Mutating an antibody Fv against UPF0102 protein C8E83_0779

The starting design was an antibody Fv, a heavy chain (HC) paired with a light chain (LC), set against a helix and its neighboring loops on the actinomycete UPF0102 protein C8E83_0779. All structures and outcomes here were computed, and none was measured.

Target, possibly one domain of the protein: MTKSTRSRELGIRGEQEAAEHLERSGFRILARNWRCAEGEIDIVAHEAATGDVVIVEVKTRRGHGAGHPFEAVSREKLSRLRTLATAWSLAHPGVGCRRRIDVVGVTAWPDDSLTVQHLVAVDL

Starting design: VH: EVQLLESGGGLEQPGGSLRLSCVVSGFTISDRDMNWVRQAPGKGLEWVAIIWDFLDFTYHADSVKGRFTISRDDSKNTLFLQMNNLRAEDTAVYYCTTAEFISLGHFRVFWGQGTLVTVSS VL: DIVMTQSPLSLPVSPGEPASISCRSTQSVLIDGHNVLDWYLQKPGQSPQLLIYLASNRASGVPDRFSGSGSGTYFTLKISRVEAEDFGVYYCVQLFQAPLTFGQGTKLEIK

Numbering runs sequentially along each chain rather than following an antibody scheme. Binder residues and mutations carry HC or LC, and unlabeled residues belong to the target.

CDR-H3, CDR-L1 and CDR-L2 gathered around the target's helical stretch from Thr86 to Ala91, with CDR-H3 also reaching Trp34, Cys36, Ala37 and Glu38. CDR-H2 and CDR-L3 met the loop from His92 to Gly96, and CDR-H2 extended to the strand bearing Arg28 and Leu30. Each subsequent design added one mutation to the running best and was compared with it.

The first design, LC L100F in CDR-L3, was predicted to diminish binding greatly. LC Leu100 had only grazed Pro93 and Gly94, but with phenylalanine the complex could not be placed reliably. This position usually lies where the two antibody chains meet, so a larger side chain may have disturbed the surrounding loops.

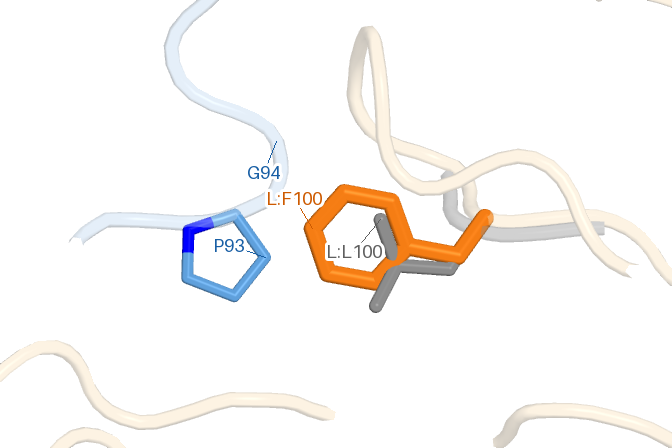
LC L100F is laid onto the earlier design's pose near Pro93 and Gly94, with the old side chain gray, the new one orange and target residues blue. Throughout, dashed lines are the polar contacts of just the one model drawn; a bond that most other predictions lack is treated as absent in the text.

LC I31W, in CDR-L1, was expected to hurt badly. The isoleucine had rested against Ser89 and Cys97, whereas the tryptophan design yielded no trustworthy arrangement with the target. The bulky indole may not have fitted, although no dependable structure was available to show this.

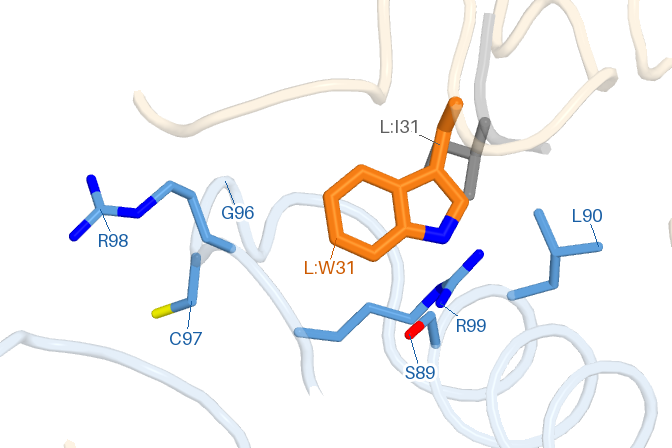
LC I31W is shown with Ser89, Leu90 and the stretch from Gly96 to Arg99.

In CDR-H2, HC F57M was computed to be favorable, and this design became the running best. The phenylalanine had leaned on Arg28, while methionine kept no consistent contact with the target. A lost contact does not explain a gain, though a flexible side chain might have let the loop settle more comfortably.

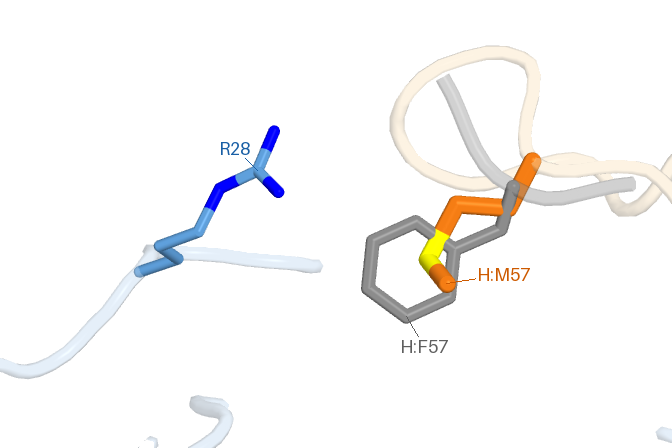
HC F57M is shown beside Arg28.

Next came LC H34Y in CDR-L1, which was predicted to boost binding and was carried forward alongside HC F57M. Histidine had touched Leu90, and tyrosine lay against both Leu90 and Thr86. These residues are one helical turn apart, so the longer aromatic side chain probably covered more of the same helix face.

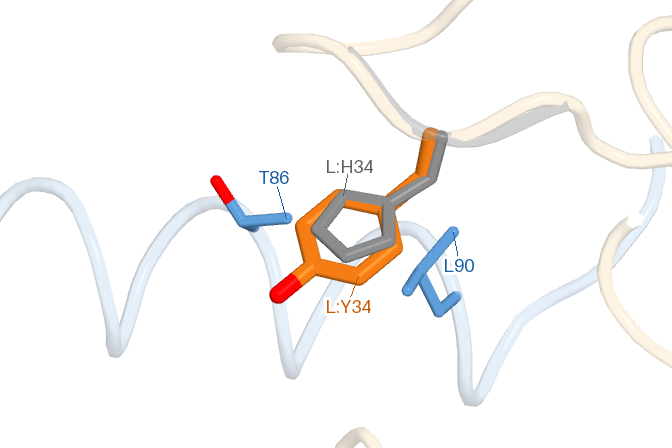
LC H34Y is shown with Thr86 and Leu90.

The CDR-H2 mutation HC W52N was computed to be highly unfavorable. Tryptophan had hydrogen-bonded to the Pro93 backbone while covering Gly94 and Val95, but asparagine merely brushed Val95. HC Phe54 also lost Val95, although HC Tyr59 picked it up. The indole apparently supplied both a well-placed donor and a broad surface, which a short amide could not match.

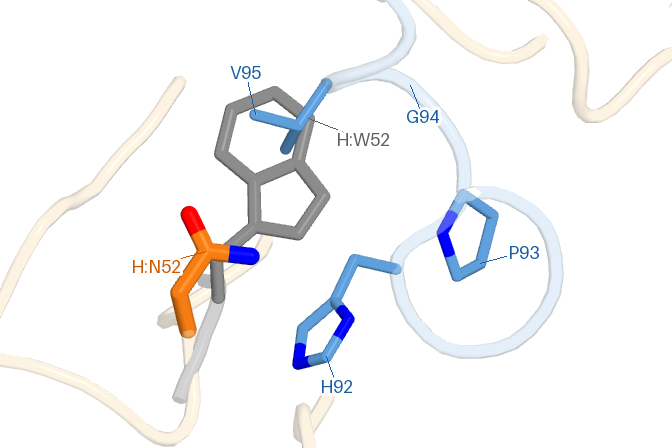
HC W52N is shown along the loop from His92 to Val95.

HC D33L, in CDR-H1, was expected to hurt. Leucine kept the aspartate's contact with His92 and added Pro93, and LC Phe96 came against Cys97. However, HC Phe54 left Val95 and LC Ile31 left Ser89. A small polar residue may have suited the histidine's surroundings better than a hydrophobic one.

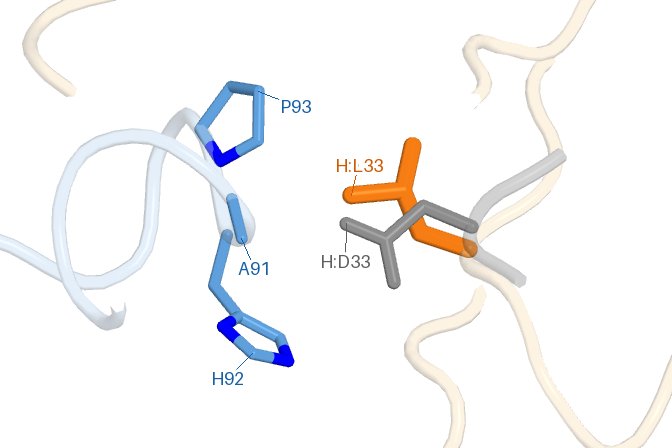
HC D33L is shown with Ala91, His92 and Pro93.

A design with HC I102W in CDR-H3 was predicted to diminish binding. In the running best, isoleucine scarcely reached Ala37. Tryptophan lay against Cys36 and Ala37 and made a backbone hydrogen bond with the latter. Meanwhile HC Phe101 lost Cys36, and HC Leu104 lost both its packing and its hydrogen bond with Glu38. The large ring seems to have gained its contacts at its neighbors' expense.

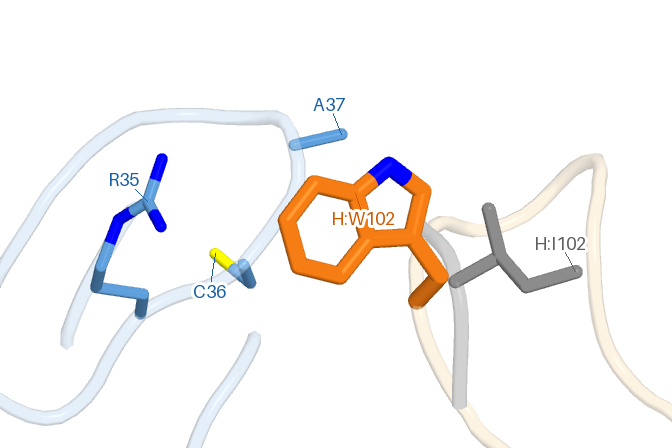
HC I102W is shown with Arg35, Cys36 and Ala37.

LC L54D in CDR-L2 was computed to be unfavorable. Leucine had sat against Leu90, and aspartate found no lasting partner. HC Phe107 also came away from Leu90, and HC Phe101 from Trp34 and Cys36. A carboxylate is costly to bury, and it probably loosened the hydrophobic cluster around Leu90.

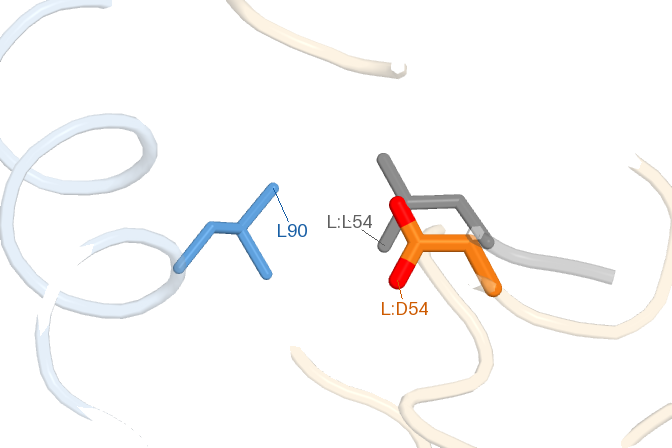
LC L54D is shown beside Leu90.

Back in CDR-H3, HC F101E was expected to hurt. The phenylalanine had bridged Trp34 and Cys36 on a strand with Ala87, Leu90 and Ala91 on the helix. Glutamate gave up that packing and put its negative charge near Glu38, while LC Ile31 slipped off Ser89. Lost hydrophobic cover and charge repulsion were both plausible causes.

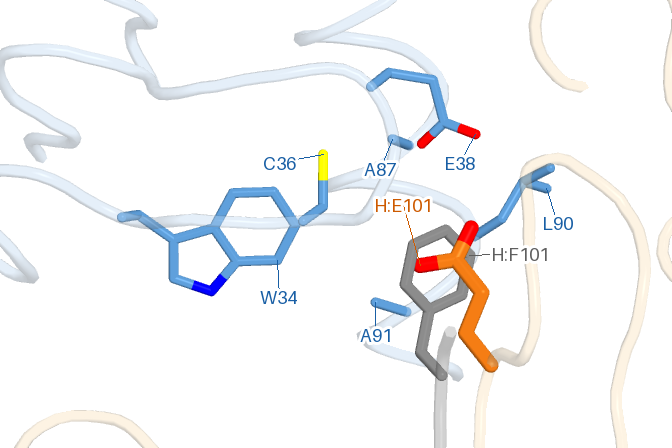
HC F101E is shown with Trp34, Cys36, Glu38, Ala87, Leu90 and Ala91.

With LC L100K, binding was predicted to diminish. A faint contact with Gly94 gave way to a faint one with Pro93, and LC Ile31 lost Ser89. These small shifts explained little. Both lysine and the earlier phenylalanine extend farther than leucine, so the position may have needed a compact hydrophobic residue to support the loops.

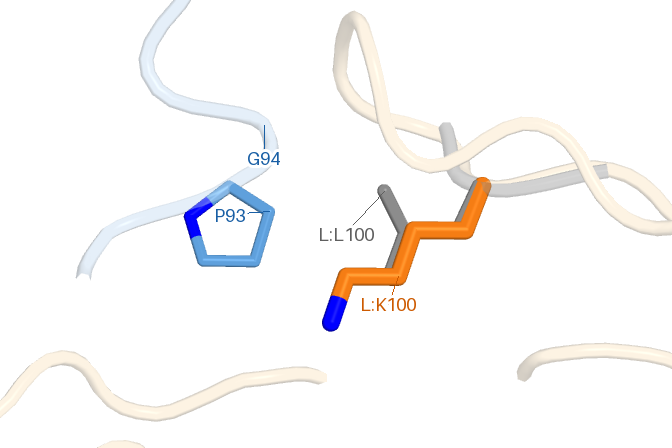
LC L100K is shown near Pro93 and Gly94.

HC F101I was computed to be strongly unfavorable. Isoleucine retained Leu90 and Ala91 but lost the phenylalanine's contacts with Trp34, Cys36 and Ala87, and LC Ile31 again left Ser89. The contacts did not explain why this was costlier than glutamate. One possibility was that isoleucine's branch next to the backbone distorted CDR-H3.

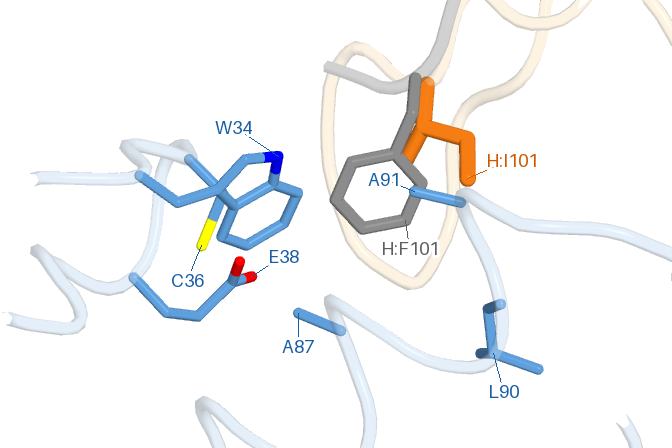
HC F101I is shown among Trp34, Cys36, Glu38, Ala87, Leu90 and Ala91.

The CDR-H2 mutation HC D53N was predicted to leave binding about the same, and the running best stood. Aspartate had hydrogen-bonded to His92, which asparagine only skimmed. HC Asp33 formed a hydrogen bond to His92 instead, and HC Phe101 lost Trp34. The second aspartate may have compensated by keeping the histidine supplied with a polar partner.

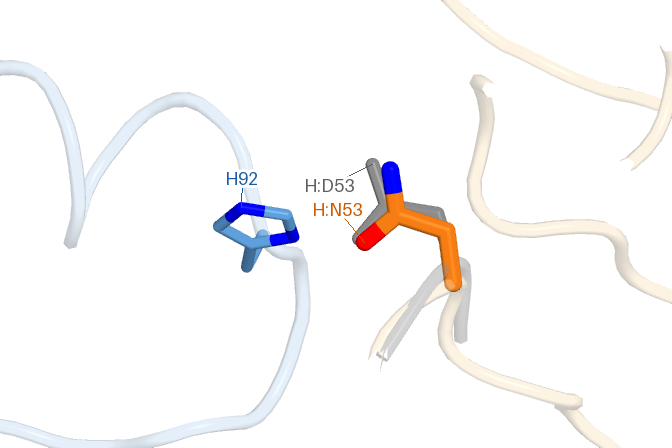
HC D53N is shown beside His92.

LC I31P was expected to hurt severely. Proline lost the isoleucine's contact with Ser89 and made no stable replacement. Next door, LC Asp32 lost its hydrogen bond and packing with Thr86, although LC Phe96 gained Gly96. Proline restricts the backbone and may have reshaped CDR-L1. Together with the tryptophan result, this suggested that the loop depended on the residue's shape here.

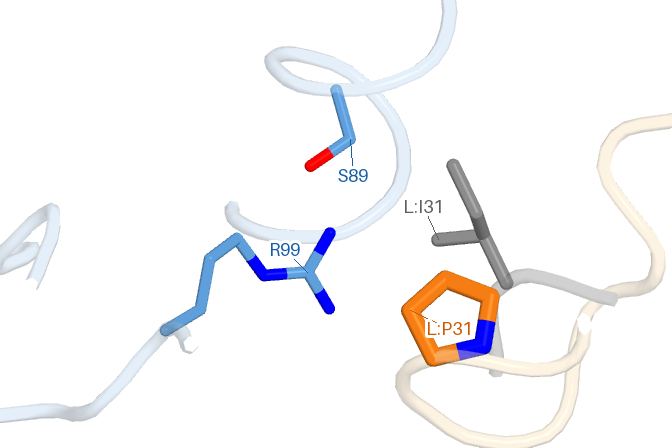
LC I31P is shown with Ser89 and Arg99.

HC L104R, in CDR-H3, was computed to be unfavorable. Arginine preserved the leucine's backbone hydrogen bond to Glu38 and its packing with Glu38, Thr86, Ala87 and Leu90. It also reached Thr83 and formed a salt bridge with Glu38, while LC Phe96 gained Cys97. The contacts alone did not account for the outcome. Stripping water from a long, charged side chain may have cost more than the salt bridge returned.

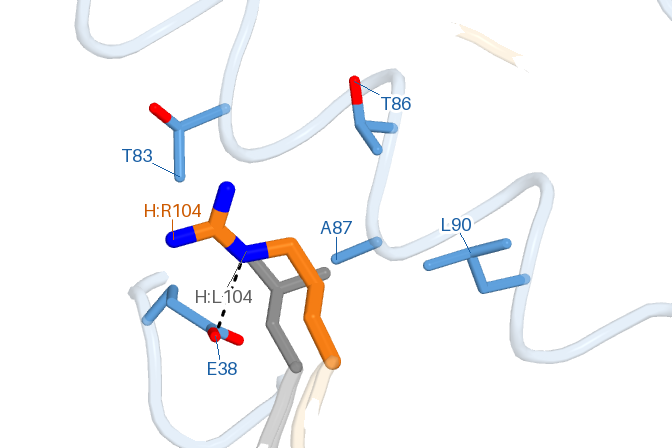
HC L104R is shown with Glu38, Thr83, Thr86, Ala87 and Leu90.

LC I31W, now made alongside HC F57M and LC H34Y, was again predicted to diminish binding sharply. Where isoleucine had touched Ser89, tryptophan left the complex without a credible placement. The repeat on a changed background strengthened the inference that this position could not accommodate so large a ring.

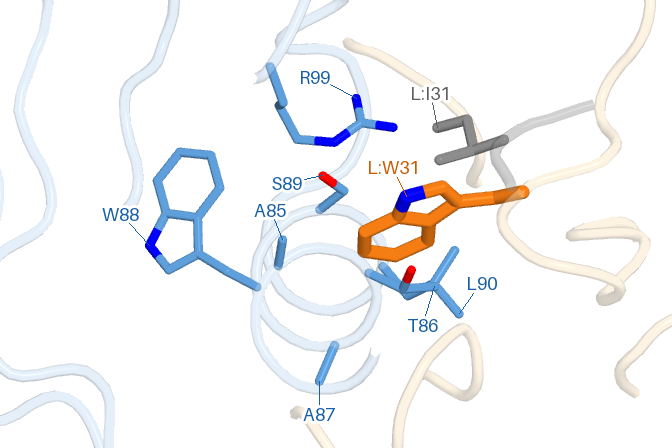
LC I31W is laid onto the earlier design's pose, with Ala85 through Leu90 and Arg99 drawn.

HC F101L was expected neither to help nor to hurt appreciably, and it was not adopted. Leucine held Ala87 and Ala91 but gave up Trp34, Cys36 and Leu90, and LC Ile31 lost Ser89. Those contacts therefore seemed dispensable, and their loss alone was unlikely to explain the glutamate and isoleucine results. Like phenylalanine, leucine is nonpolar, lacks a branch next to the backbone and reached Ala87, and some combination of these features may have mattered.

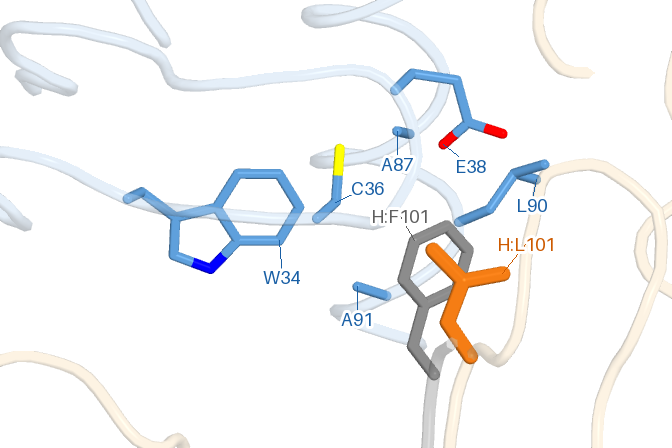
HC F101L is shown with Trp34, Cys36, Glu38, Ala87, Leu90 and Ala91.

The best design overall carried HC F57M and LC H34Y. It was predicted to bind far better than the starting design, with moderate confidence in the modeled interface.

Final design: VH: EVQLLESGGGLEQPGGSLRLSCVVSGFTISDRDMNWVRQAPGKGLEWVAIIWDFLDMTYHADSVKGRFTISRDDSKNTLFLQMNNLRAEDTAVYYCTTAEFISLGHFRVFWGQGTLVTVSS VL: DIVMTQSPLSLPVSPGEPASISCRSTQSVLIDGYNVLDWYLQKPGQSPQLLIYLASNRASGVPDRFSGSGSGTYFTLKISRVEAEDFGVYYCVQLFQAPLTFGQGTKLEIK

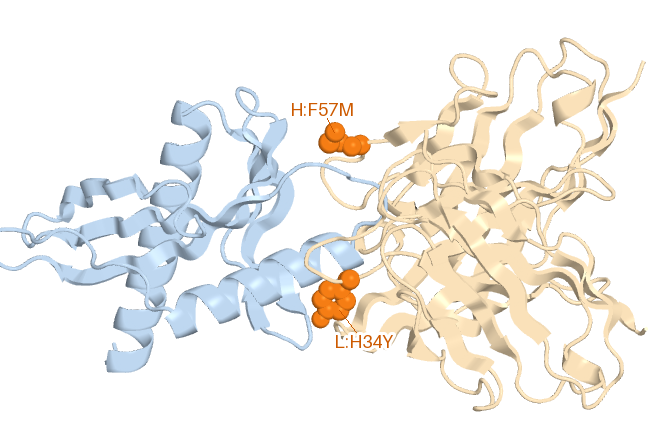
The final complex is shown with the target pale blue, the binder pale orange and the side chains that differ from the start as orange spheres.

Taken together, the predictions favored hydrophobic cover for the target's helix, especially Leu90, which was surrounded by HC Phe101, HC Leu104, HC Phe107, LC Leu54 and LC Tyr34. They preferred tyrosine to histidine at LC 34, leucine at HC 104 and LC 54, and phenylalanine or leucine at HC 101. Beside the helix, they favored isoleucine at LC 31, next to LC Asp32, which was never varied but bonded to Thr86 and Arg99.

At the His92 loop, the predictions favored tryptophan at HC 52, aspartate at HC 33, either aspartate or asparagine at HC 53, and leucine at LC 100. HC Phe54 added nonpolar contact, and LC Leu95 and LC Ala98 made backbone hydrogen bonds with Gly94, though none of these was mutated. Near Arg28, methionine was preferred to phenylalanine at HC 57.

The predictions argued against charged residues around Leu90, even one that formed a salt bridge with Glu38. They also disfavored isoleucine at HC 101, proline at LC 31, and bulky aromatics at LC 31, LC 100 and HC 102. Added contacts were a poor guide on their own, and what the predictions appeared to reward was a side chain that fitted without displacing its neighbors.